# Fitting a nanobody to a pRiA4b ORF-3 family protein

The nanobody covers a helix and a neighbouring loop on the target, a plasmid pRiA4b ORF-3 family protein from Synergistota. The helix presents a hydrophobic stripe, with acidic residues near one end and an arginine near the other.

Target sequence: MEGNLQIYAELEGIAPKIWRRFVAPSSITLDRLSDVIQIVMGWSGEHMHVFNINGKDYMDQPDDAPDAEEEGLFRLGSLVPFKGSEFTYTYDLGDNWVHRLKIEKTGMEDDEEWGGLFCVNGKGACPPDNIGGVPGFTDFRRAMGDRKDPKHEFFMDWYGGGFDPNAFELLEINITLLFFLRWSRDRYLPWWKD

Starting nanobody: EVQLVESGGGLVQAGGSLRLSCAASGSIVSVYMIGWYRQAPGKQRVVVASIENGDFTYYSNSVKGRFTISRDNAKNTVYLQMNSLKPEDTAVYYCWLKPEPNEFYWGQGTQVTVSS

This is the structural model for those sequences.
Amino acid sequence: MEGNLQIYAELEGIAPKIWRRFVAPSSITLDRLSDVIQIVMGWSGEHMHVFNINGKDYMDQPDDAPDAEEEGLFRLGSLVPFKGSEFTYTYDLGDNWVHRLKIEKTGMEDDEEWGGLFCVNGKGACPPDNIGGVPGFTDFRRAMGDRKDPKHEFFMDWYGGGFDPNAFELLEINITLLFFLRWSRDRYLPWWKD
Amino acid sequence: EVQLVESGGGLVQAGGSLRLSCAASGSIVSVYMIGWYRQAPGKQRVVVASIENGDFTYYSNSVKGRFTISRDNAKNTVYLQMNSLKPEDTAVYYCWLKPEPNEFYWGQGTQVTVSS
């Protein structure tokens, strides 16, 4: 039985760590996995992304990237079938948000409450889109946490309000995932292997 | 700025039934998703039932076949019919509403206690 994978994802270069732990079917295609990563992290989806798995790049519609594969044609469990396997996912090729992912468990049965696709836990708020990568977020987080910081007013105006660096809304993530199978049914490959 | 008010909770014997209601302060006709979640003391919050805008429903495996979610758009009200209740269904039940992909509103909850 193929079962489900427990996947740990952590943003590279950030302290304190921003990470998520979620469960997905081993048959999940990479295009769907990209959407799931963005949902569990909190990314807006406005930017390009790339997976690197075993030295190979996978992207959405890589027409201008001759060395990359079309991600919608590949299932995660076929590429990283073993506990302890690692790969990366980069969101926003300019800001370069690298996620380091690790397969923690394989062959899991569906959860009685959440099935085969859900977030288990996590820590830390997702960085805002367009903040300028890790260096920009480091400045943003420092300035937003101190009303007397010289950049506080700039970032408050830019962001449009307060930023809680510890925000993690597990139930909202999992509600968003409830209908994901239905919303993602019209892709290159079907959700499940038949 | 939608307010949600739950009612219908209470104490019931195992095998019994309850119907929860959730009155919304605004229209629920075109909202993205509506649902119920529950939380028992010391447990994680879990969704028990929900409706997507196209009236496609979700039920957690623990309640499937026993609970039915429905809505009355004219009354801006969401219902949860709970049949064949078990002690493990004891929890605070919360209504929630997702009018847009990035927006949530939460009720204040109603207690359901199932005694054996």
């Amino acid at each position: 039985m193929e079962g489900n994978l427990q996947i740990y994802a952590e943003l590279e270069g950030i302290a304190p760590k921003i990470w998520r732990r979620f469960v997905a079917p081993s048959s999940i295609t990479l295009d769907r996995l990209s959407d799931v990563i963005q949902i569990v992290m909190g990314w807006s989806g406005e930017h390009m992304h790339v997976f690197n798995i075993n030295g190979k790049d996978y992207m959405d519609q890589p027409d201008d990237a001759p060395d990359a594969e079309e991600e919608g044609l590949f299932r995660l469990g076929s590429l990283v079938p073993f506990k302890g396997s690692e790969f990366t996912y980069t969101y926003d090729l300019g800001d370069n948000w690298v996620h380091r992912l690790k397969i923690e468990k394989t062959g899991m049965e569906d959860d009685e409450e959440w099935g085969g696709l859900f977030c288990v836990n996590g820590k830390g708020a997702c960085p805002p889109d367009n903040i300028g990568g890790v260096p920009g977020f480091t400045d943003f987080r420092r300035a937003m946490g101190d009303r007397k910081d010289p950049k506080h007013e700039f970032f408050m105006d830019w962001y449009g309000g307060g930023f809680d660096p510890n925000a993690f809304e597990l139930l909202e993530i999992n509600i968003t995932l409830l209908f994901f199978l239905r919303w993602s049914r019209d892709r290159y490959l079907p959700w499940w292997k038949d | 700025e939608v307010q949600l008010v739950e009612s219908g909770g209470g104490l019931v014997q195992a095998g019994g039934s309850l119907r929860l209601s959730c009155a919304a302060s605004g229209s629920i006709v075109s909202v993205y998703m509506i649902g119920w979640y529950r939380q028992a003391p010391g447990k994680q919050r879990v969704v028990v039932a929900s409706i997507e805008n196209g009236d496609f429903t979700y039920y957690s495996n623990s309640v499937k076949g026993r609970f039915t979610i429905s809505r009355d758009n004219a009354k801006n009200t969401v219902y949860l019919q709970m049949n064949s209740l078990k002690p493990e269904d004891t929890a605070v039940y919360y209504c929630w509403l997702k009018p847009e992909p990035n927006e949530f509103y939460w009720g204040q909850g109603t207690q359901v206690t199932v005694s054996s």

Numbering runs sequentially along each chain, without an antibody scheme. Residues cited from 111 upward are the target's, and all lower ones are the binder's. The stripe comprises Leu171, Ile175, Leu178, Phe179 and Trp183.

A script chooses the substitutions and applies them to the baseline, the best design so far. All structures and changes in binding are computed predictions, untested by experiment.

## 1. Y32D, F56E, F104Y

The Y32D/F56E/F104Y form is predicted to perform far worse than the baseline. The original rings rest on target Trp183, Arg182 and the Glu172/Ile175 pair, respectively. The design has no reliable pose, so lost aromatic packing is only a possible cause.

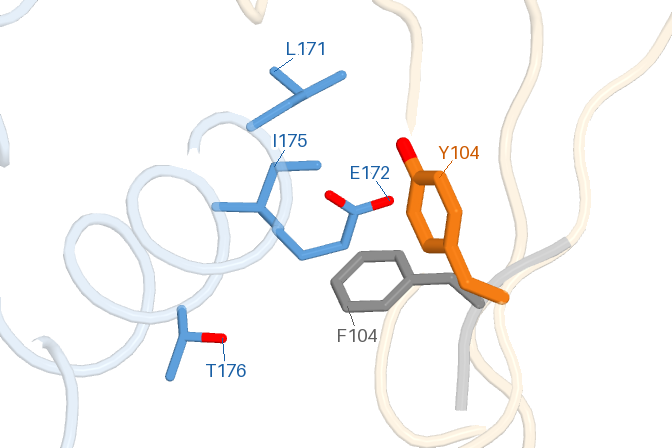
F104Y, with the old side chain gray, the new one orange, and target Leu171, Glu172, Ile175 and Thr176 blue. Throughout, dashed lines are the polar contacts of just the one model drawn; the text counts only contacts that most of the models share.

## 2. Y32I, S50A, F56W

Modelling places Y32I/S50A/F56W above the baseline, and all three carry forward. In CDR2, Ala50 sits against target Phe179, which serine only grazed, and Trp56 reaches Phe179 while keeping Arg182. Better nonpolar coverage of Phe179 may outweigh losses such as Ile32's lighter contact with target Trp183, though no substitution is isolated.

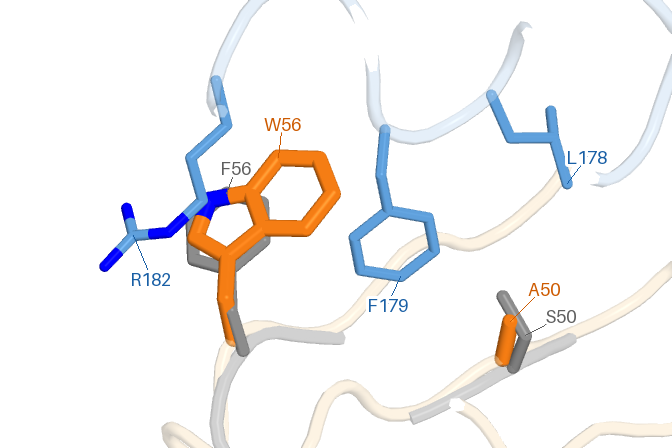
F56W and S50A beside target Leu178, Phe179 and Arg182.

## 3. M33L, K98H, F104K

In the M33L/K98H/F104K design, predicted recognition is far poorer than in the baseline. Binder Met33 had spanned target Ile175, Phe179 and Trp183, Lys98 had brushed Thr176, and Phe104 had covered Glu172 and Ile175. No dependable pose emerges, but a charge beside Ile175 could be costly.

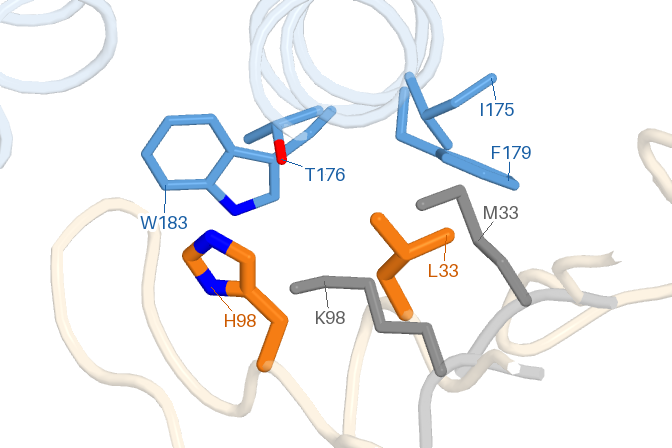
M33L and K98H near target Ile175, Thr176, Phe179 and Trp183.

## 4. I51F, E52T, Y58V

The I51F/E52T/Y58V form is expected to perform much worse than the baseline, and its placement is uncertain. Binder Ile51 was peripheral, whereas Glu52 paired with target Arg182 and hydrogen-bonded to Trp183. Tyr58 lay across target Leu178 and Phe179 and bonded to the Glu113 backbone. Short threonine and valine probably cannot replace these links.

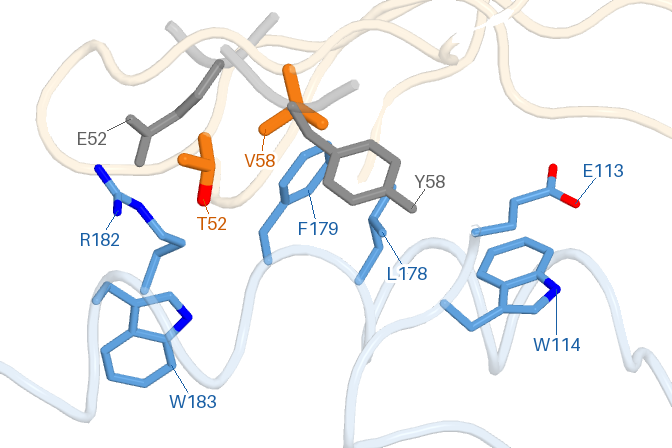
Y58V and E52T with target Glu113, Leu178, Phe179, Arg182 and Trp183.

## 5. A50F

Computation puts A50F far below the baseline, with no trustworthy pose. Binder Ala50 already meets target Phe179 with just a methyl group, so a phenyl ring probably has no room.

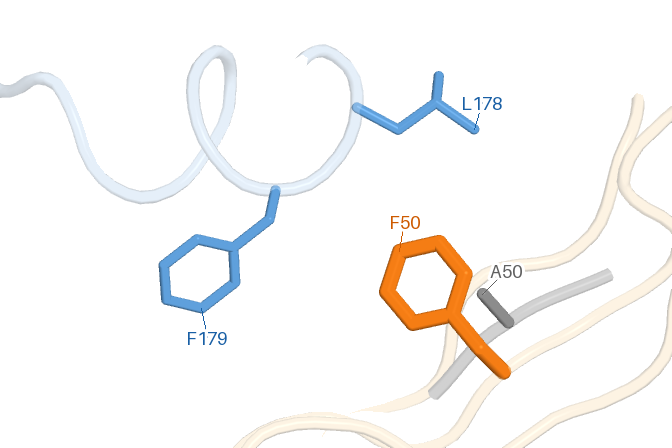
A50F beside target Leu178 and Phe179.

## 6. I32L, M33F, E52T

With I32L/M33F/E52T, modelled recognition is much poorer than in the baseline. Binder Ile32 only skimmed target Trp183, but Met33 fitted against three stripe residues and Glu52 formed the Arg182 salt bridge. A rigid ring and a missing charge are plausible liabilities, although the complex is too uncertain to tell.

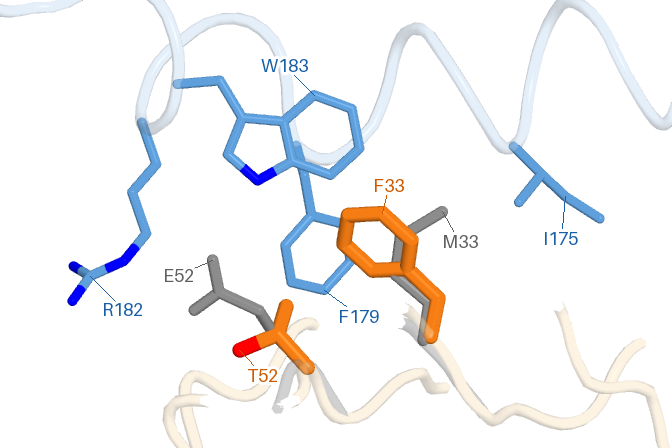
M33F and E52T, laid onto the baseline pose, with target Ile175, Phe179, Arg182 and Trp183.

## 7. P101M, N102G, F104I

The P101M/N102G/F104I form is predicted to outperform the baseline and replaces it. In CDR3, Ile104 keeps phenylalanine's contacts with target Glu172 and Ile175, while positions 101 and 102 make no lasting contact before or after. Binder Trp96 gains target Leu178, but the contacts do not clearly explain the improvement.

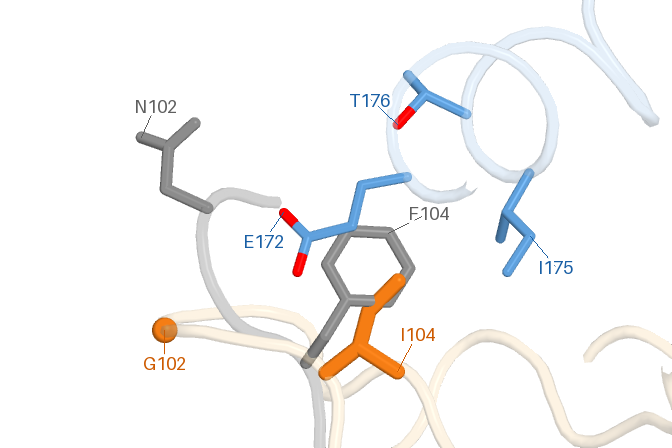
F104I and N102G with target Glu172, Ile175 and Thr176.

## 8. K98M

Modelling ranks K98M above the baseline, and it is kept. This CDR3 lysine hardly reached target Ile175 and Thr176, whereas methionine settles against Trp183. A flexible, uncharged chain likely suits the stripe better. Nearby contacts shift too: binder Glu52 gains a hydrogen bond to Trp183 and Trp96 meets Phe179, while Tyr58 loses its bond to Glu113.

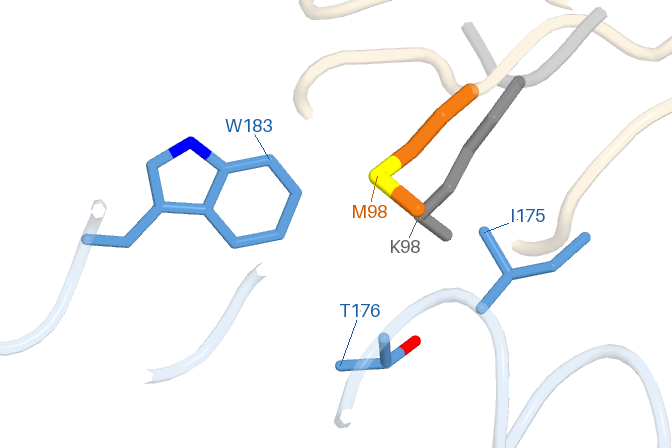
K98M among target Ile175, Thr176 and Trp183.

## 9. E52P, Y58W, I104N

In the E52P/Y58W/I104N design, computed recognition falls far short of the baseline. No pose is credible enough to show new contacts. Proline cannot keep binder Glu52's salt bridge to target Arg182, tryptophan may crowd Leu178 and Phe179, and asparagine offers Ile175 a polar partner in place of a hydrophobic one.

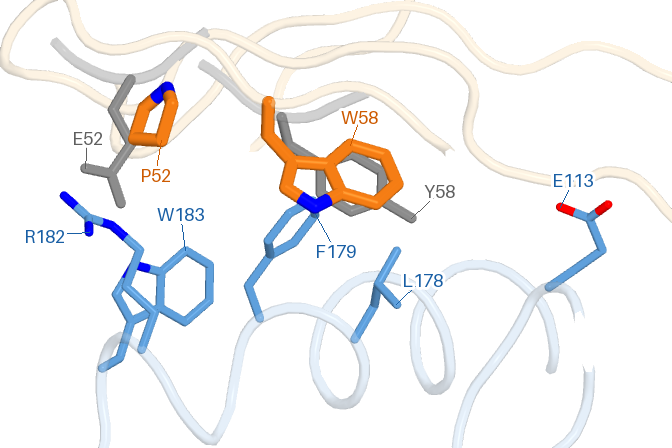
Y58W and E52P, laid onto the baseline pose, with target Leu178, Phe179, Arg182 and Trp183.

## 10. I32V, Y58S, M98L

The I32V/Y58S/M98L form is predicted to perform worse than the baseline. Binder positions 32 and 98 both move from target Trp183 to Phe179, and Met33 and Glu52 also lose Trp183. Ser58 merely grazes Leu178, where tyrosine covered both Leu178 and Phe179. Uncovering these parts of the stripe probably accounts for the decline.

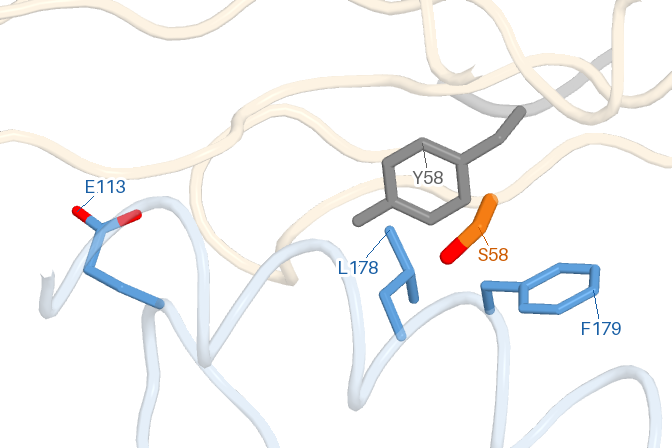
Y58S near target Glu113, Leu178 and Phe179.

## 11. Y58W, W96M, I104E

Computation places Y58W/W96M/I104E far beneath the baseline and yields no reliable arrangement. The three original residues together covered target Ile175, Leu178 and Phe179. Disturbed packing could contribute, as could repulsion between binder Glu104 and target Glu172.

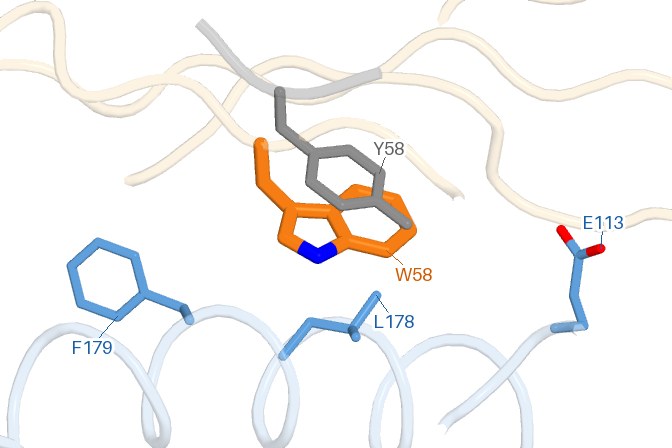
Y58W with target Glu113, Leu178 and Phe179.

## 12. G54D, E103R, I104F

With G54D/E103R/I104F, predicted recognition improves over the baseline, and all three carry forward. Binder Glu103 sat near the like-charged target Glu172, whereas Arg103 forms salt bridges with both Glu169 and Glu172. The restored Phe104 keeps isoleucine's contacts, and Asp54 lightly touches target Arg182. Turning repulsion into attraction is the likeliest explanation, though it is not tested alone.

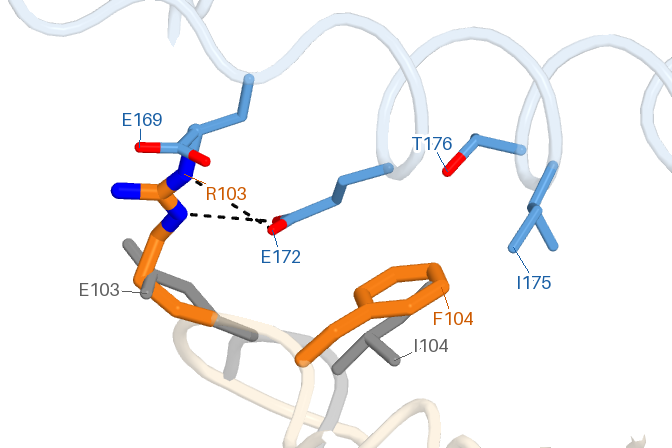
I104F and E103R beside target Glu169, Glu172 and Ile175.

## 13. W56E, R103K, F104K

The W56E/R103K/F104K form is expected to fare far worse than the baseline. Position 103 stays positive, but the binder loses its rings over target Phe179/Arg182 and Glu172/Ile175. Complementary charges seem a poor exchange for that packing, although there is no dependable pose to check.

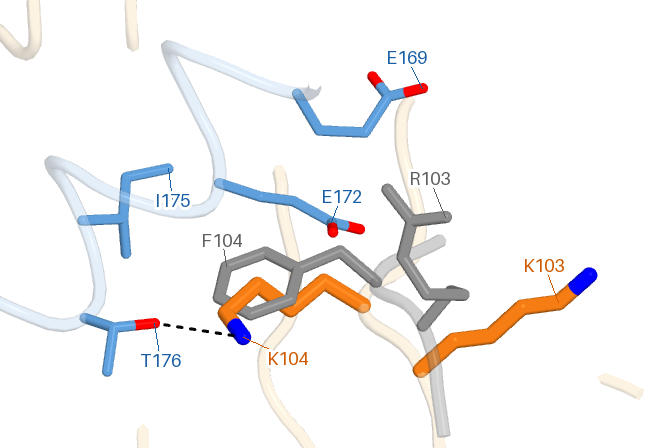
F104K and R103K near target Glu169, Glu172 and Ile175.

## 14. Y58L

Modelling puts Y58L below the baseline. The binder's tyrosine lay against target Leu178 and Phe179, while leucine scarcely reaches Leu178. Framework Gln44 and Arg45 also lose contacts with the target loop. Hydrophobicity alone appears insufficient here without the ring's reach and shape.

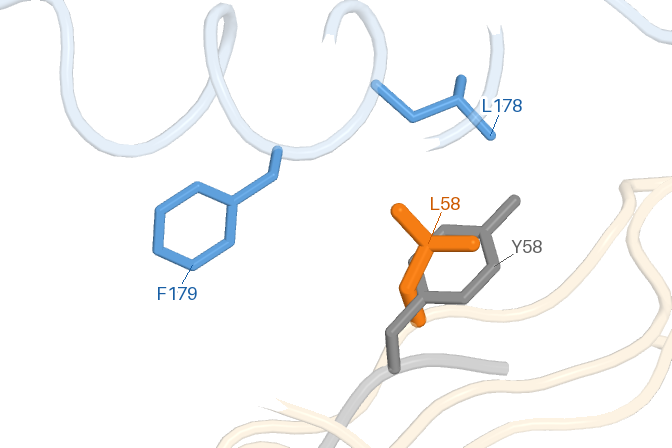
Y58L beside target Leu178 and Phe179.

## 15. W56D, Y58L, F104W

In the W56D/Y58L/F104W design, computed recognition is far poorer than in the baseline. Binder Asp56 forms a salt bridge with target Arg182 but gives up Phe179, and Leu58 loses Leu178. Trp104 still covers Glu172 and Ile175 but lacks the backbone hydrogen bond to Glu172. The drop exceeds that of Y58L alone, suggesting a further cost at 56, 104 or both.

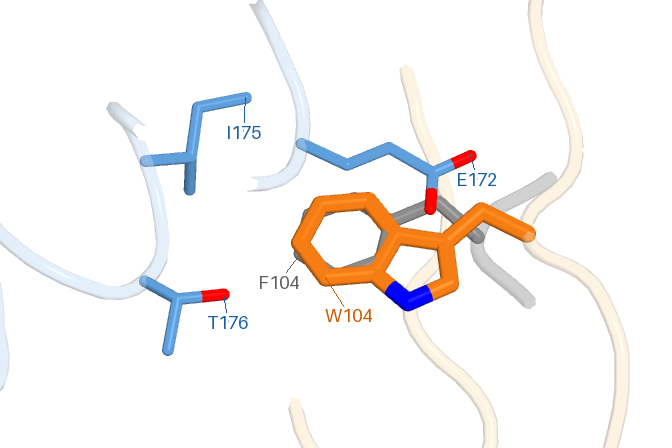
F104W with target Glu172, Ile175 and Thr176.

## 16. M33A, W56D, R103E

The M33A/W56D/R103E form is predicted to perform much worse than the baseline. Binder Ala33 still meets target Phe179, but Asp56 has no stable partner, and Glu103 forfeits the salt bridges to Glu169 and Glu172. The fit probably suffers at both ends of the helix.

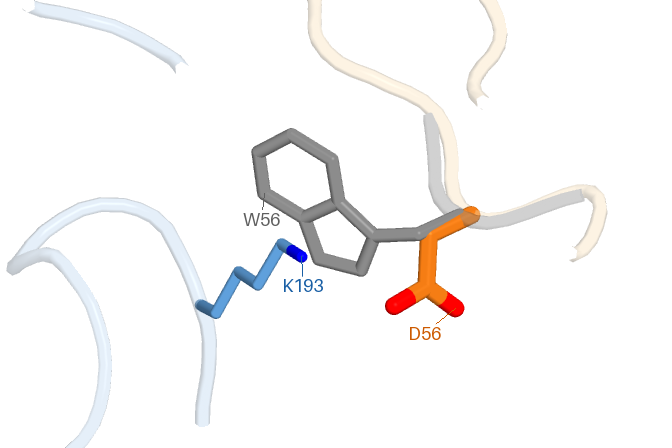
W56D, with the old binder laid onto the new pose and target Lys193 drawn.

## 17. A50S, W56D, Y58L

Computation ranks A50S/W56D/Y58L far below the baseline. All three binder positions lose target Phe179. Asp56 pairs with Arg182, and binder Ile32 and Glu52 pick up Phe179, but these contacts apparently do not compensate.

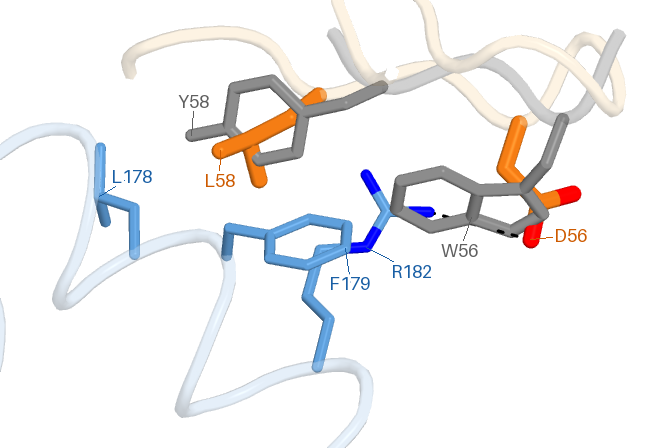
Y58L and W56D near target Leu178, Phe179 and Arg182.

## The resulting nanobody

Design 12 is the best overall and is predicted to bind far better than the start. It carries Y32I, S50A, G54D, F56W, K98M, P101M, N102G and E103R.

Final sequence: EVQLVESGGGLVQAGGSLRLSCAASGSIVSVIMIGWYRQAPGKQRVVVAAIENDDWTYYSNSVKGRFTISRDNAKNTVYLQMNSLKPEDTAVYYCWLMPEMGRFYWGQGTQVTVSS

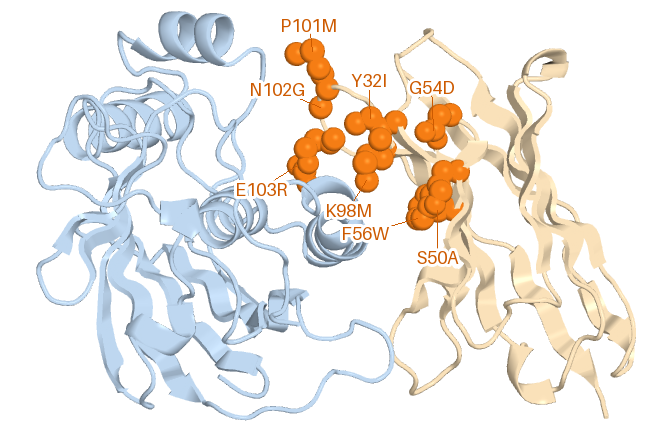
The final complex, with the target pale blue, the binder pale orange and side chains that differ from the start as orange spheres.

## What the target wants

The predictions favor close nonpolar coverage of the helix. Around target Phe179, that means a small Ala50 alongside aromatic Trp56 and Tyr58, supported by Met33 and Trp96. Binder Met98 and Ile32 cover target Trp183. Position 104 suits a hydrophobic side chain over Ile175, with phenylalanine and isoleucine both appearing in improved designs. Framework Tyr37, Arg45, Val47 and Trp106 cover the Leu171 end and the loop, but are never varied.

The favored charges flank the stripe: binder Arg103 faces target Glu169 and Glu172, and Glu52 faces Arg182.

The predictions argue against bulk at 50, smaller side chains at 58 and lysine at 98, each supported by a single substitution. On the less direct evidence of combined substitutions, they also disfavor removing Glu52, putting acids at 56 or 103, and making 104 polar or charged. A potential salt bridge appears to be a poor reason to give up a ring that already covers the helix.